# Fitting a helical minibinder to a NUDIX hydrolase

How does a helix grip a surface that is greasy in one place and charged in the next? On this gammaproteobacterial NUDIX hydrolase, the site includes a nonpolar stretch around L124 and L137, a strand carrying the acids D69, D71 and E72, and the aromatic pair F75 and F76. A binder has to cover the hydrocarbon while finding partners for the polar groups it shields from water.

Target sequence: MKAIRAKSVCLFRNQGKVLLAECFDPAKNEKYLSPVGGGIEFGERSADAAVREVKEELNAEVHNLKLLDIDENLFFYNGRECHEIVFIYEADFKDESFYQKGMISGAESNGDQFEARWYEVERLTCSGVSVYPGGVLAVL

The starting minibinder, 87 residues long: GERERMNAWFRRQLELLYDRIQALLYMAKERGVSEELLEKMRELRQEIDEKIKQEFENMREFLRVYKELYNKLKALEREYKAQVAAQ

Predicted starting complex, target first:
């Protein structure tokens, strides 16, 4: 059964740095970098999903939320048509201490731990891994 | 060296964009969109291919080019949806 995947991600920026988490795509067996976020639930607006995911995963409150772009991606993967919509927001942390950390510990809803780190945009090439989705890279 | 590693990273991002225009062109041919739109898609594909062969001095230069190509791709995706919806 074909399904559209809808996600919201939230981009945090500070003085030439961007907050990204290392993720793993098991289908491609590849790592990538992405802003914190996750799936939009039924009946949930994309903006509310962005706020909820940041609260759930980083235990953080945000404000100044702004929609930067919608990355609607129609592509083939392993001979299947895929449809993914990613709402790309930017926001500010209410608690300024998040900007003082080099790494922020997070947890996904299933309990899996992850780390989000501040990356200098000018040095993203040093990570050796792609930034996803492409719409995130396009707004940096 | 570092310059070579940096440009390898840039090329990887552009190759992902190339894959995206390739998929769009394939779907557009299958759905029978106008020849005018197909030609625009081929032109963007060629432009991306040319940029894949280019070296960039730094991230800022690369991001400016990437954003331009990404926005062109989004515009073509919008045209594609409009033509398919009109069928």
């Amino acid at each position: 059964m074909k399904a559209i995947r809808a996600k919201s991600v939230c981009l945090f920026r500070n003085q030439g740095k961007v907050l990204l988490a290392e993720c793993f795509d098991p289908a491609k067996n590849e790592k990538y970098l992405s802003p914190v976020g996750g799936g939009i639930e039924f009946g949930e607006r994309s903006a509310d999903a962005a706020v909820r995911e940041v609260k759930e995963e980083l235990n953080a409150e945000v404000h100044n939320l702004k929609l930067l772009d919608i990355d609607e991606n129609l592509f083939f993967y392993n001979g299947r048509e895929c449809h993914e919509i990613v709402f790309i927001y930017e926001a500010d942390f209410k608690d300024e201490s998040f900007y003082q950390k080099g790494m922020i510990s997070g947890a996904e809803s299933n309990g899996d731990q992850f780390e989000a780190r501040w990356y200098e945009v000018e040095r993203l090439t040093c990570s050796g891994v792609s930034v996803y989705p492409g719409g995130v890279l396009a707004v940096l | 060296g570092e310059r070579e590693r940096m440009n390898a990273w840039f090329r990887r991002q552009l190759e992902l964009l190339y894959d995206r225009i390739q998929a769009l062109l394939y779907m557009a041919k299958e759905r029978g969109v106008s020849e005018e739109l197909l030609e625009k898609m081929r032109e963007l594909r060629q432009e991306i291919d040319e940029k894949i062969k280019q070296e960039f001095e730094n991230m800022r230069e690369f991001l400016r080019v990437y954003k331009e190509l990404y926005n062109k791709l989004k515009a073509l995706e919008r045209e594609y949806k409009a033509q398919v919806a009109a069928q």

Every structure and binding verdict here comes from computation, not experiment. A script chooses the mutations, and each design is compared with the parent sequence, the best one so far. Mutations are always in the binder, which meets the target through helices 1 and 3.

## 1. W9I/Y70H

W9, on helix 1, lies against target L124, T125, G128 and L137 and hydrogen-bonds to the V129 backbone. Y70, on helix 3, hydrogen-bonds to target D69 and D71. After W9I/Y70H, the binder is predicted to hold on far more loosely than the parent sequence does.

I9 keeps only T125 and G128, and H70 loses D69. Shorter reach probably hurts, though the two mutations cannot be separated here.

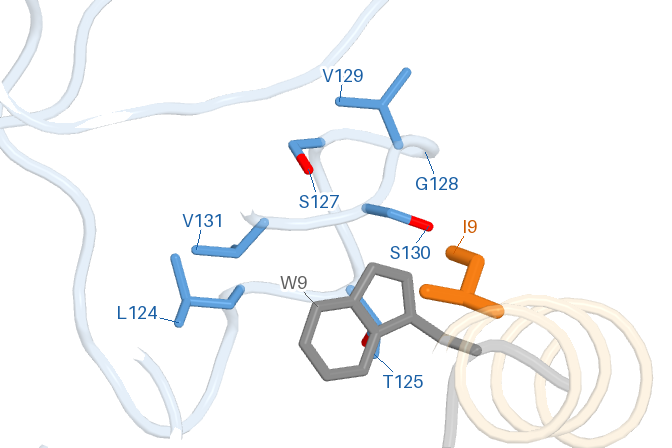
W9I near target L124, T125 and V129, with the old side chain gray, the new one orange and target residues blue. These views use one predicted model apiece and draw its polar contacts as dashes; the discussion ignores those that don't recur across predictions.

## 2. M6S

M6, early in helix 1, rests on target T125. Think of M6S as neutral for predicted binding.

Serine still touches T125 and adds a hydrogen bond, which may offset the lost bulk. The parent sequence stays.

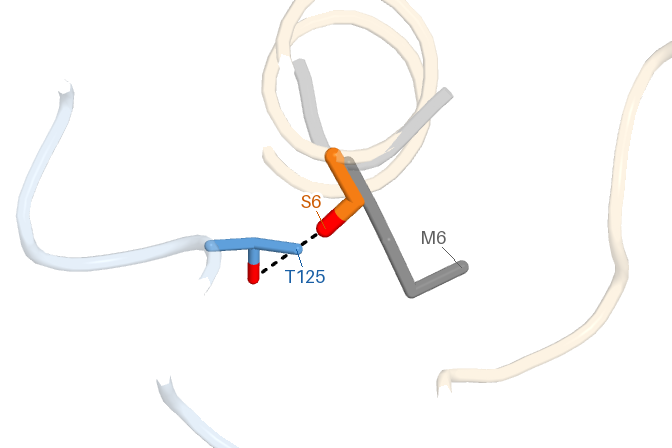
M6S beside target T125.

## 3. R20Y/Y26R

On helix 1, R20 forms a salt bridge with target D71 and hydrogen-bonds to N73 and the E72 backbone, while Y26 leans on target F76. With R20Y/Y26R in place, the binder underperforms the parent sequence in the model.

Y20 keeps the backbone bond but has no charge to offer D71, and R26 finds no lasting partner. Either loss could matter.

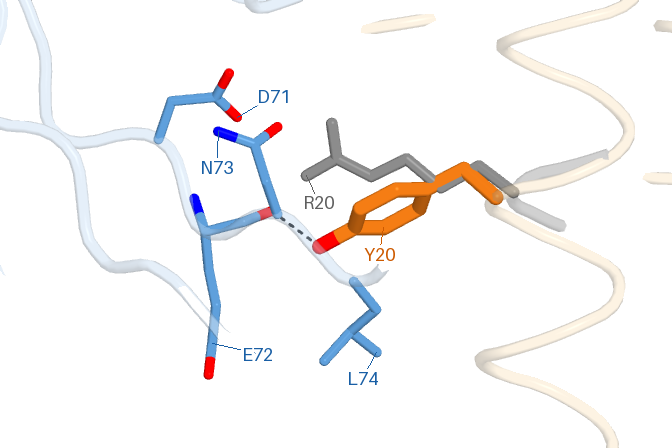
R20Y beside target D71, E72 and N73.

## 4. M27F

M27, farther along helix 1, touches target L74 and F76. After M27F, the binder is expected to hold on more tightly than the parent sequence does.

F27 contacts target L74 and E81, while binder A23 gains target F75 and binder Y26 hydrogen-bonds to E81. The rigid ring plausibly settles this end of the helix better than flexible methionine. M27F is carried forward.

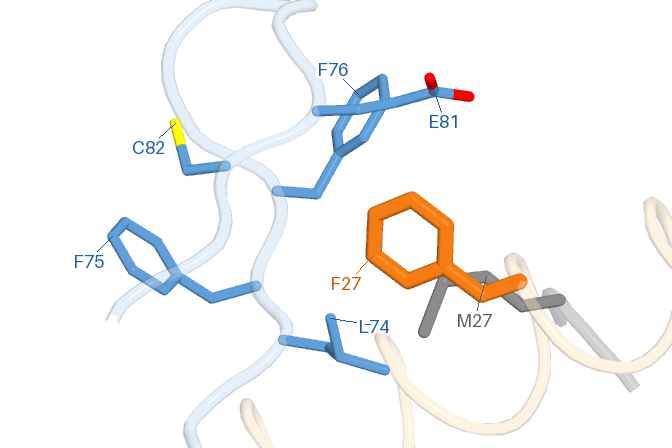
M27F among target L74, F76 and E81.

## 5. L16Q/M59Y

L16, on helix 1, only grazes target K28 and S130. M59, on helix 3, covers target V121, E122 and L124. Think of L16Q/M59Y as a predicted downgrade to binding.

Q16 gains a hydrogen bond to the target's V131 backbone, but Y59 loses L124 and binder L63 leaves target L140. The new polar contact may not repay the lost nonpolar ones.

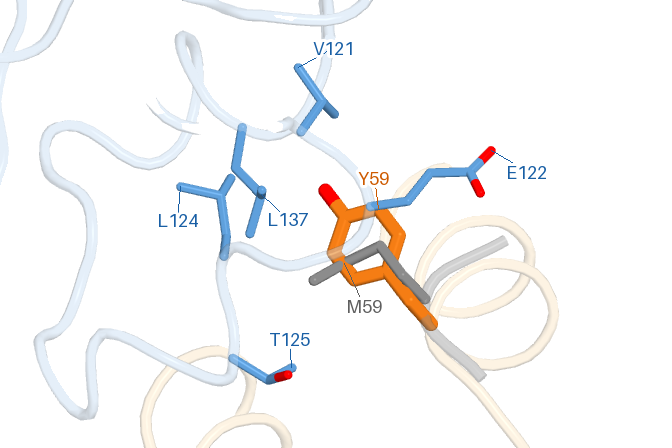
M59Y near target V121, E122 and L124.

## 6. F27N

F27 sits against target L74 and E81. With F27N in place, the binder falls short of the parent sequence in predicted binding.

N27 hydrogen-bonds to E81, but binder Y26 stops doing so, and the L74 contact is gone. This position seems to want nonpolar bulk.

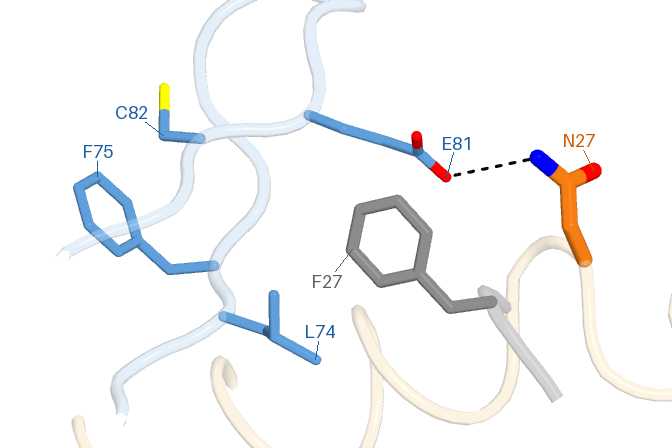
F27N near target L74 and E81.

## 7. W9H/K67W

W9 now spans target L124, T125, G128 and V131, still bonded to the V129 backbone. K67, on helix 3, brushes target A138. After W9H/K67W, the modelled grip is far looser than the parent sequence's.

The binder cannot be placed reliably, so there are no contacts to read. Histidine may cover too little surface, or W67 may crowd the interface.

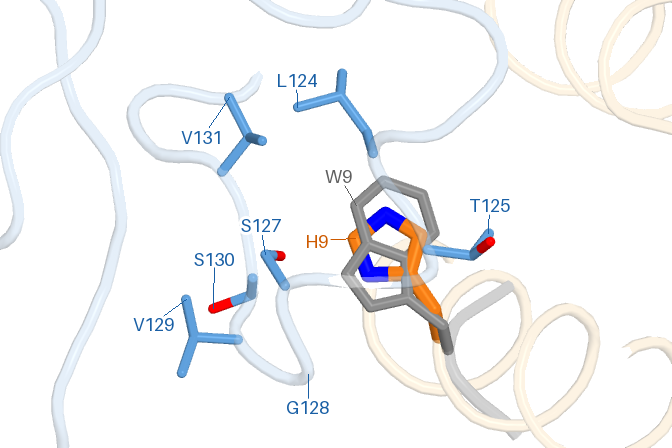
W9H laid onto the earlier design's pose, near target L124, T125 and V129.

## 8. Y26Q

Y26 touches target F76 and hydrogen-bonds to target E81. Y26Q is a neutral mutation for predicted binding.

Q26 keeps F76 and gives up E81, while binder F27 picks up F76, perhaps compensating. The parent sequence keeps its tyrosine.

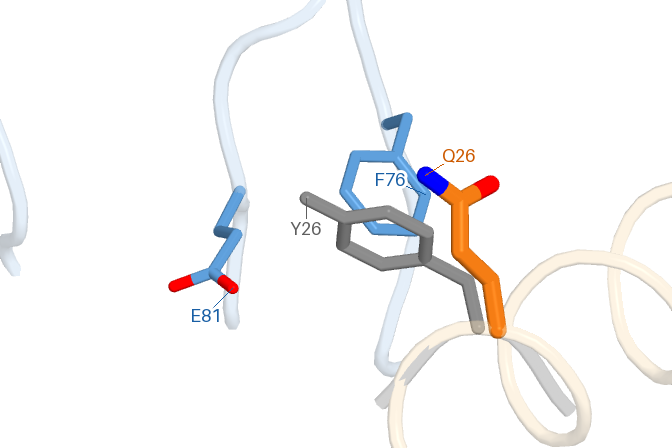
Y26Q beside target F76 and E81.

## 9. R20T/Y66Q/K67E

R20 pairs with target D71. On helix 3, Y66 covers target G134, L137 and A138, and K67 skims A138. With all three mutations in place, the binder is predicted to underperform the parent sequence by a wide margin.

T20 loses the salt bridge, Q66 retains only L137, and E67 rests on A138. Weakening both helices at once probably explains the size of the drop.

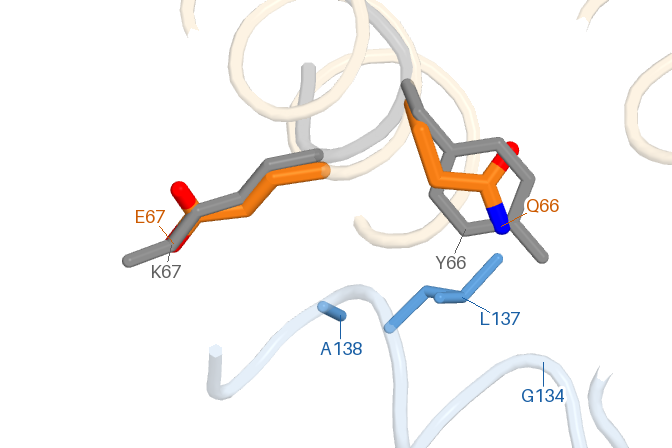
Y66Q and K67E near target G134, L137 and A138.

## 10. R20V

R20 engages target D71, E72 and N73. After R20V, the binder is expected to hold on more loosely than the parent sequence does.

Valine merely grazes target L74. Binder K74 switches its salt bridge from target D69 to D71, and binder Y70 loses its bond to D69. This lone mutation shows that arginine matters, probably for both its charge and its reach.

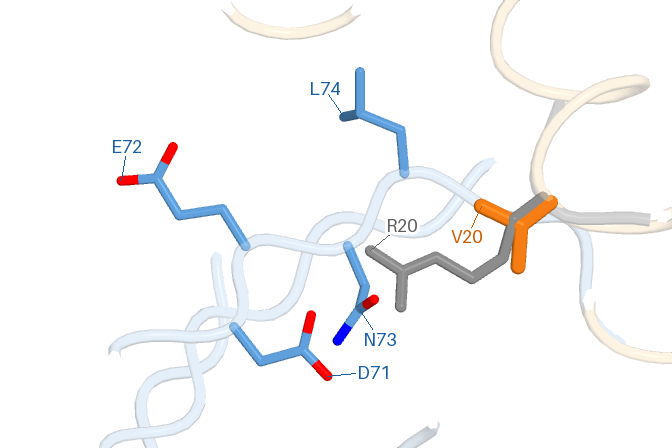
R20V facing target D71, E72, N73 and L74.

## 11. R20D/A23G/Y70H

R20 and Y70 both engage the target's acidic strand, and A23, on helix 1, touches target F75. Think of this trio as a downgrade to computed binding.

D20 and G23 hardly reach the target, and H70 leaves both acids, bonding to the target's G135 backbone. Aspartate near an acidic strand and helix-loosening glycine are both plausible liabilities too.

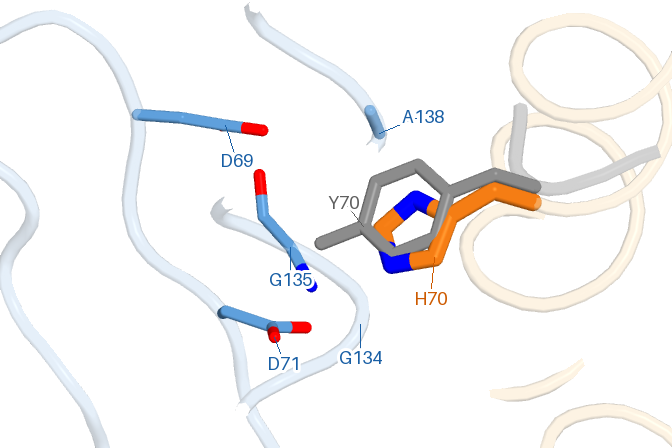
Y70H near target D69, D71 and G135.

## 12. R12V/R20N/K67L

R12, on helix 1, forms a salt bridge with target E30, R20 does so with target D71, and K67 lies at the edge of target A138. With R12V/R20N/K67L in place, the binder trails the parent sequence badly in the prediction.

Both arginine bridges vanish. L67 contacts A138, but binder L63 loses target L137 and L140, so the damage may be both electrostatic and nonpolar.

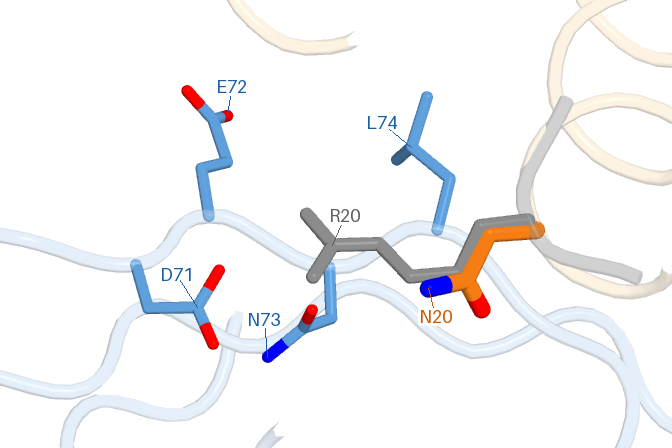
R20N near target D71, E72 and N73.

## 13. A23N/Y26Q

A23 touches target F75, and Y26 contacts target F76 and E81. After A23N/Y26Q, the binder is predicted to hold on more tightly than the parent sequence does.

N23 reaches both F75 and F76, and Q26 keeps F76. Since Y26Q alone is neutral, the gain probably comes from asparagine's extra reach, at least alongside Q26. Both mutations are carried forward.

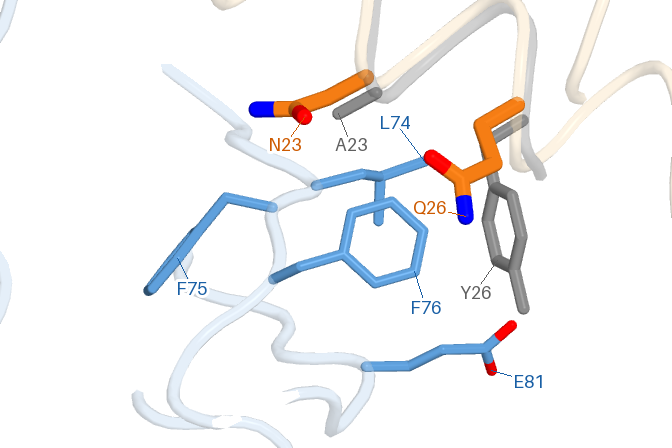
A23N and Y26Q beside target F75, F76 and E81.

## 14. W9K

W9 covers the target's L124–V131 patch and donates a hydrogen bond to the V129 backbone. Think of W9K as a large downgrade to predicted binding.

No dependable complex emerges, and this time position 9 alone is responsible. A flexible, charged chain presumably cannot replace the broad indole ring.

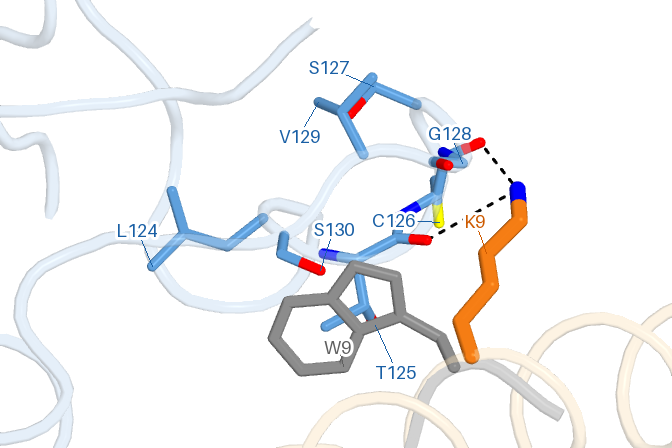
W9K near target L124, T125 and V129.

## 15. E55D

E55 sits in a binder loop with no persistent target contact. With E55D in place, the binder matches the parent sequence in the model.

D55 keeps the charge and also stays clear of the target. The parent sequence is unchanged.

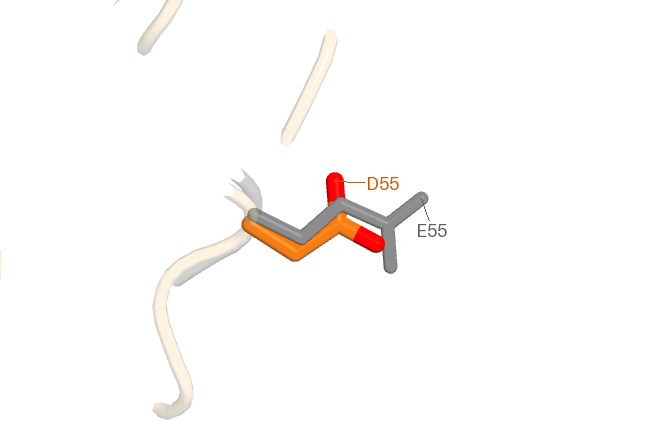
E55D, with no target residue close enough to draw.

## 16. K67E

K67 makes only glancing contact with target A138. After K67E, the predicted hold is about as tight as the parent sequence's, and the mutation is not kept.

E67 is just as peripheral. That suggests design 9 suffers mainly from its changes at positions 20 and 66.

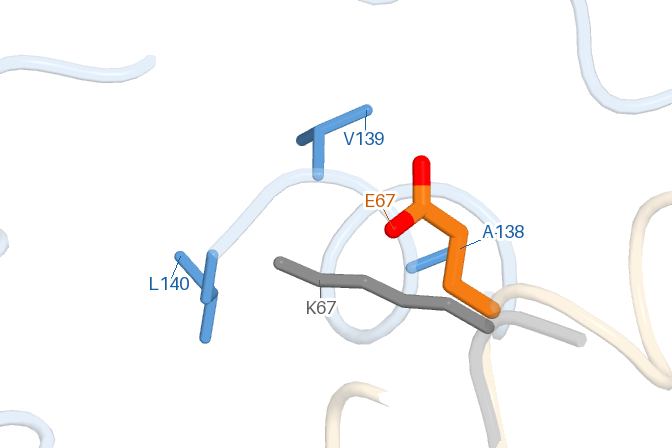
K67E near target A138, V139 and L140.

## 17. R12E/Q13F

R12 pairs with target E30. Its neighbor Q13 touches target S130 and L137 and hydrogen-bonds to the V131 backbone. Think of R12E/Q13F as a steep downgrade to modelled binding.

E12 loses the salt bridge. F13 touches the same residues but cannot make the hydrogen bond, and binder W9 loses V131. Charge reversal, crowding or both could be responsible.

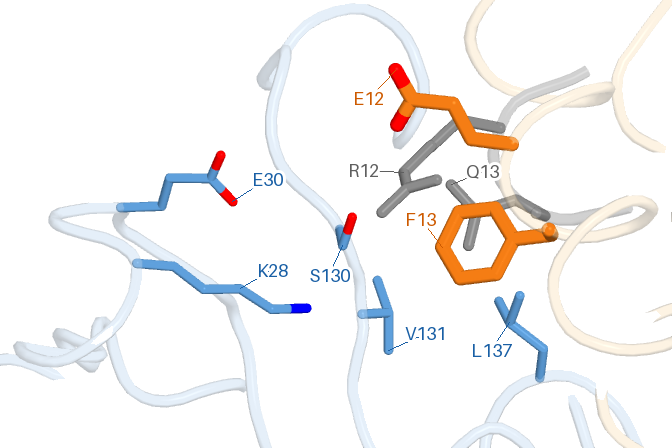
R12E and Q13F near target E30, S130, V131 and L137.

## 18. F10L/Y70H/K74Y

F10, on helix 1, rests on target T125. Y70 bonds to target D69 and D71, while K74, on helix 3, pairs with D69 and bonds to the target's I70 backbone. With these mutations in place, the binder is predicted to fall far behind the parent sequence.

Its placement is too uncertain to interpret. Replacing both partners of D69 is a plausible cause, though F10L may contribute.

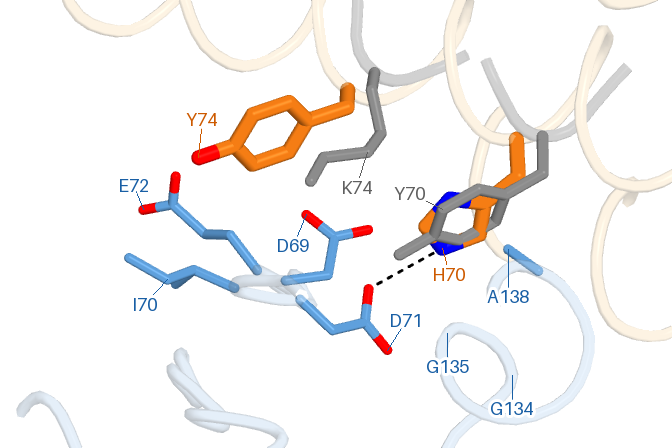
Y70H and K74Y near target D69, I70 and D71.

## 19. R5E/V33T/E77Q

R5, on helix 1, and V33, in a loop, have no stable target contacts. E77, on helix 3, just reaches target E72. After R5E/V33T/E77Q, the binder is expected to hold on more tightly than the parent sequence does.

Q77 settles against E72 and hydrogen-bonds to its backbone, while E5 and T33 stay off the interface. Swapping an acid for an amide beside the acidic strand is the likeliest explanation, but no design isolates it. All three are kept.

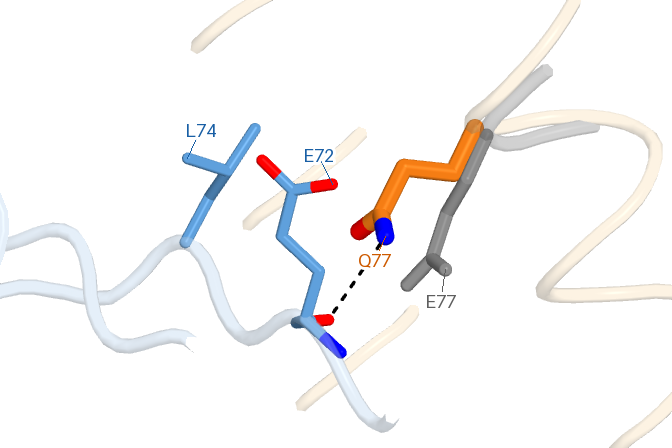
E77Q beside target E72 and L74.

## What this target wants

Design 19 is the best overall, with a confidently modelled interface and far better predicted binding than the start. It carries R5E/A23N/Y26Q/M27F/V33T/E77Q.

Its sequence: GEREEMNAWFRRQLELLYDRIQNLLQFAKERGTSEELLEKMRELRQEIDEKIKQEFENMREFLRVYKELYNKLKALQREYKAQVAAQ

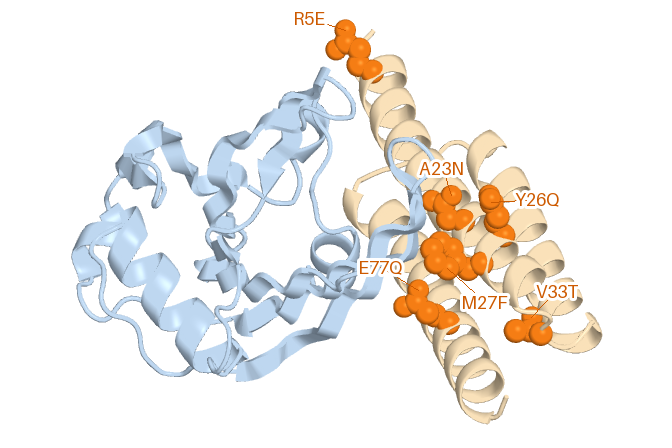
The final complex, with the target pale blue, the binder pale orange and side chains that differ from the start as orange spheres.

The predictions favor tryptophan at binder position 9, where one ring supplies both broad contact and a backbone hydrogen bond. Binder M59, L63 and Y66 cover the neighboring nonpolar surface, though none is tested alone.

Along the target's acidic strand, they favor long cations and hydrogen-bond donors: binder R20 for D71, Y70 and K74 for D69, and probably Q77 for the E72 backbone. Binder R12 pairs with target E30. Of these, only R20 is tested by itself.

Around target L74, F75 and F76, they favor phenylalanine at binder position 27 and asparagine at 23, alongside Q26. Positions 6, 26, 55 and 67 each tolerate a substitution.

The predictions argue against replacing W9, losing the charge at 12 or 20, putting histidine at 70, or trading nonpolar coverage at 27 for a hydrogen bond, although the cases for 12 and 70 rest on combined mutations.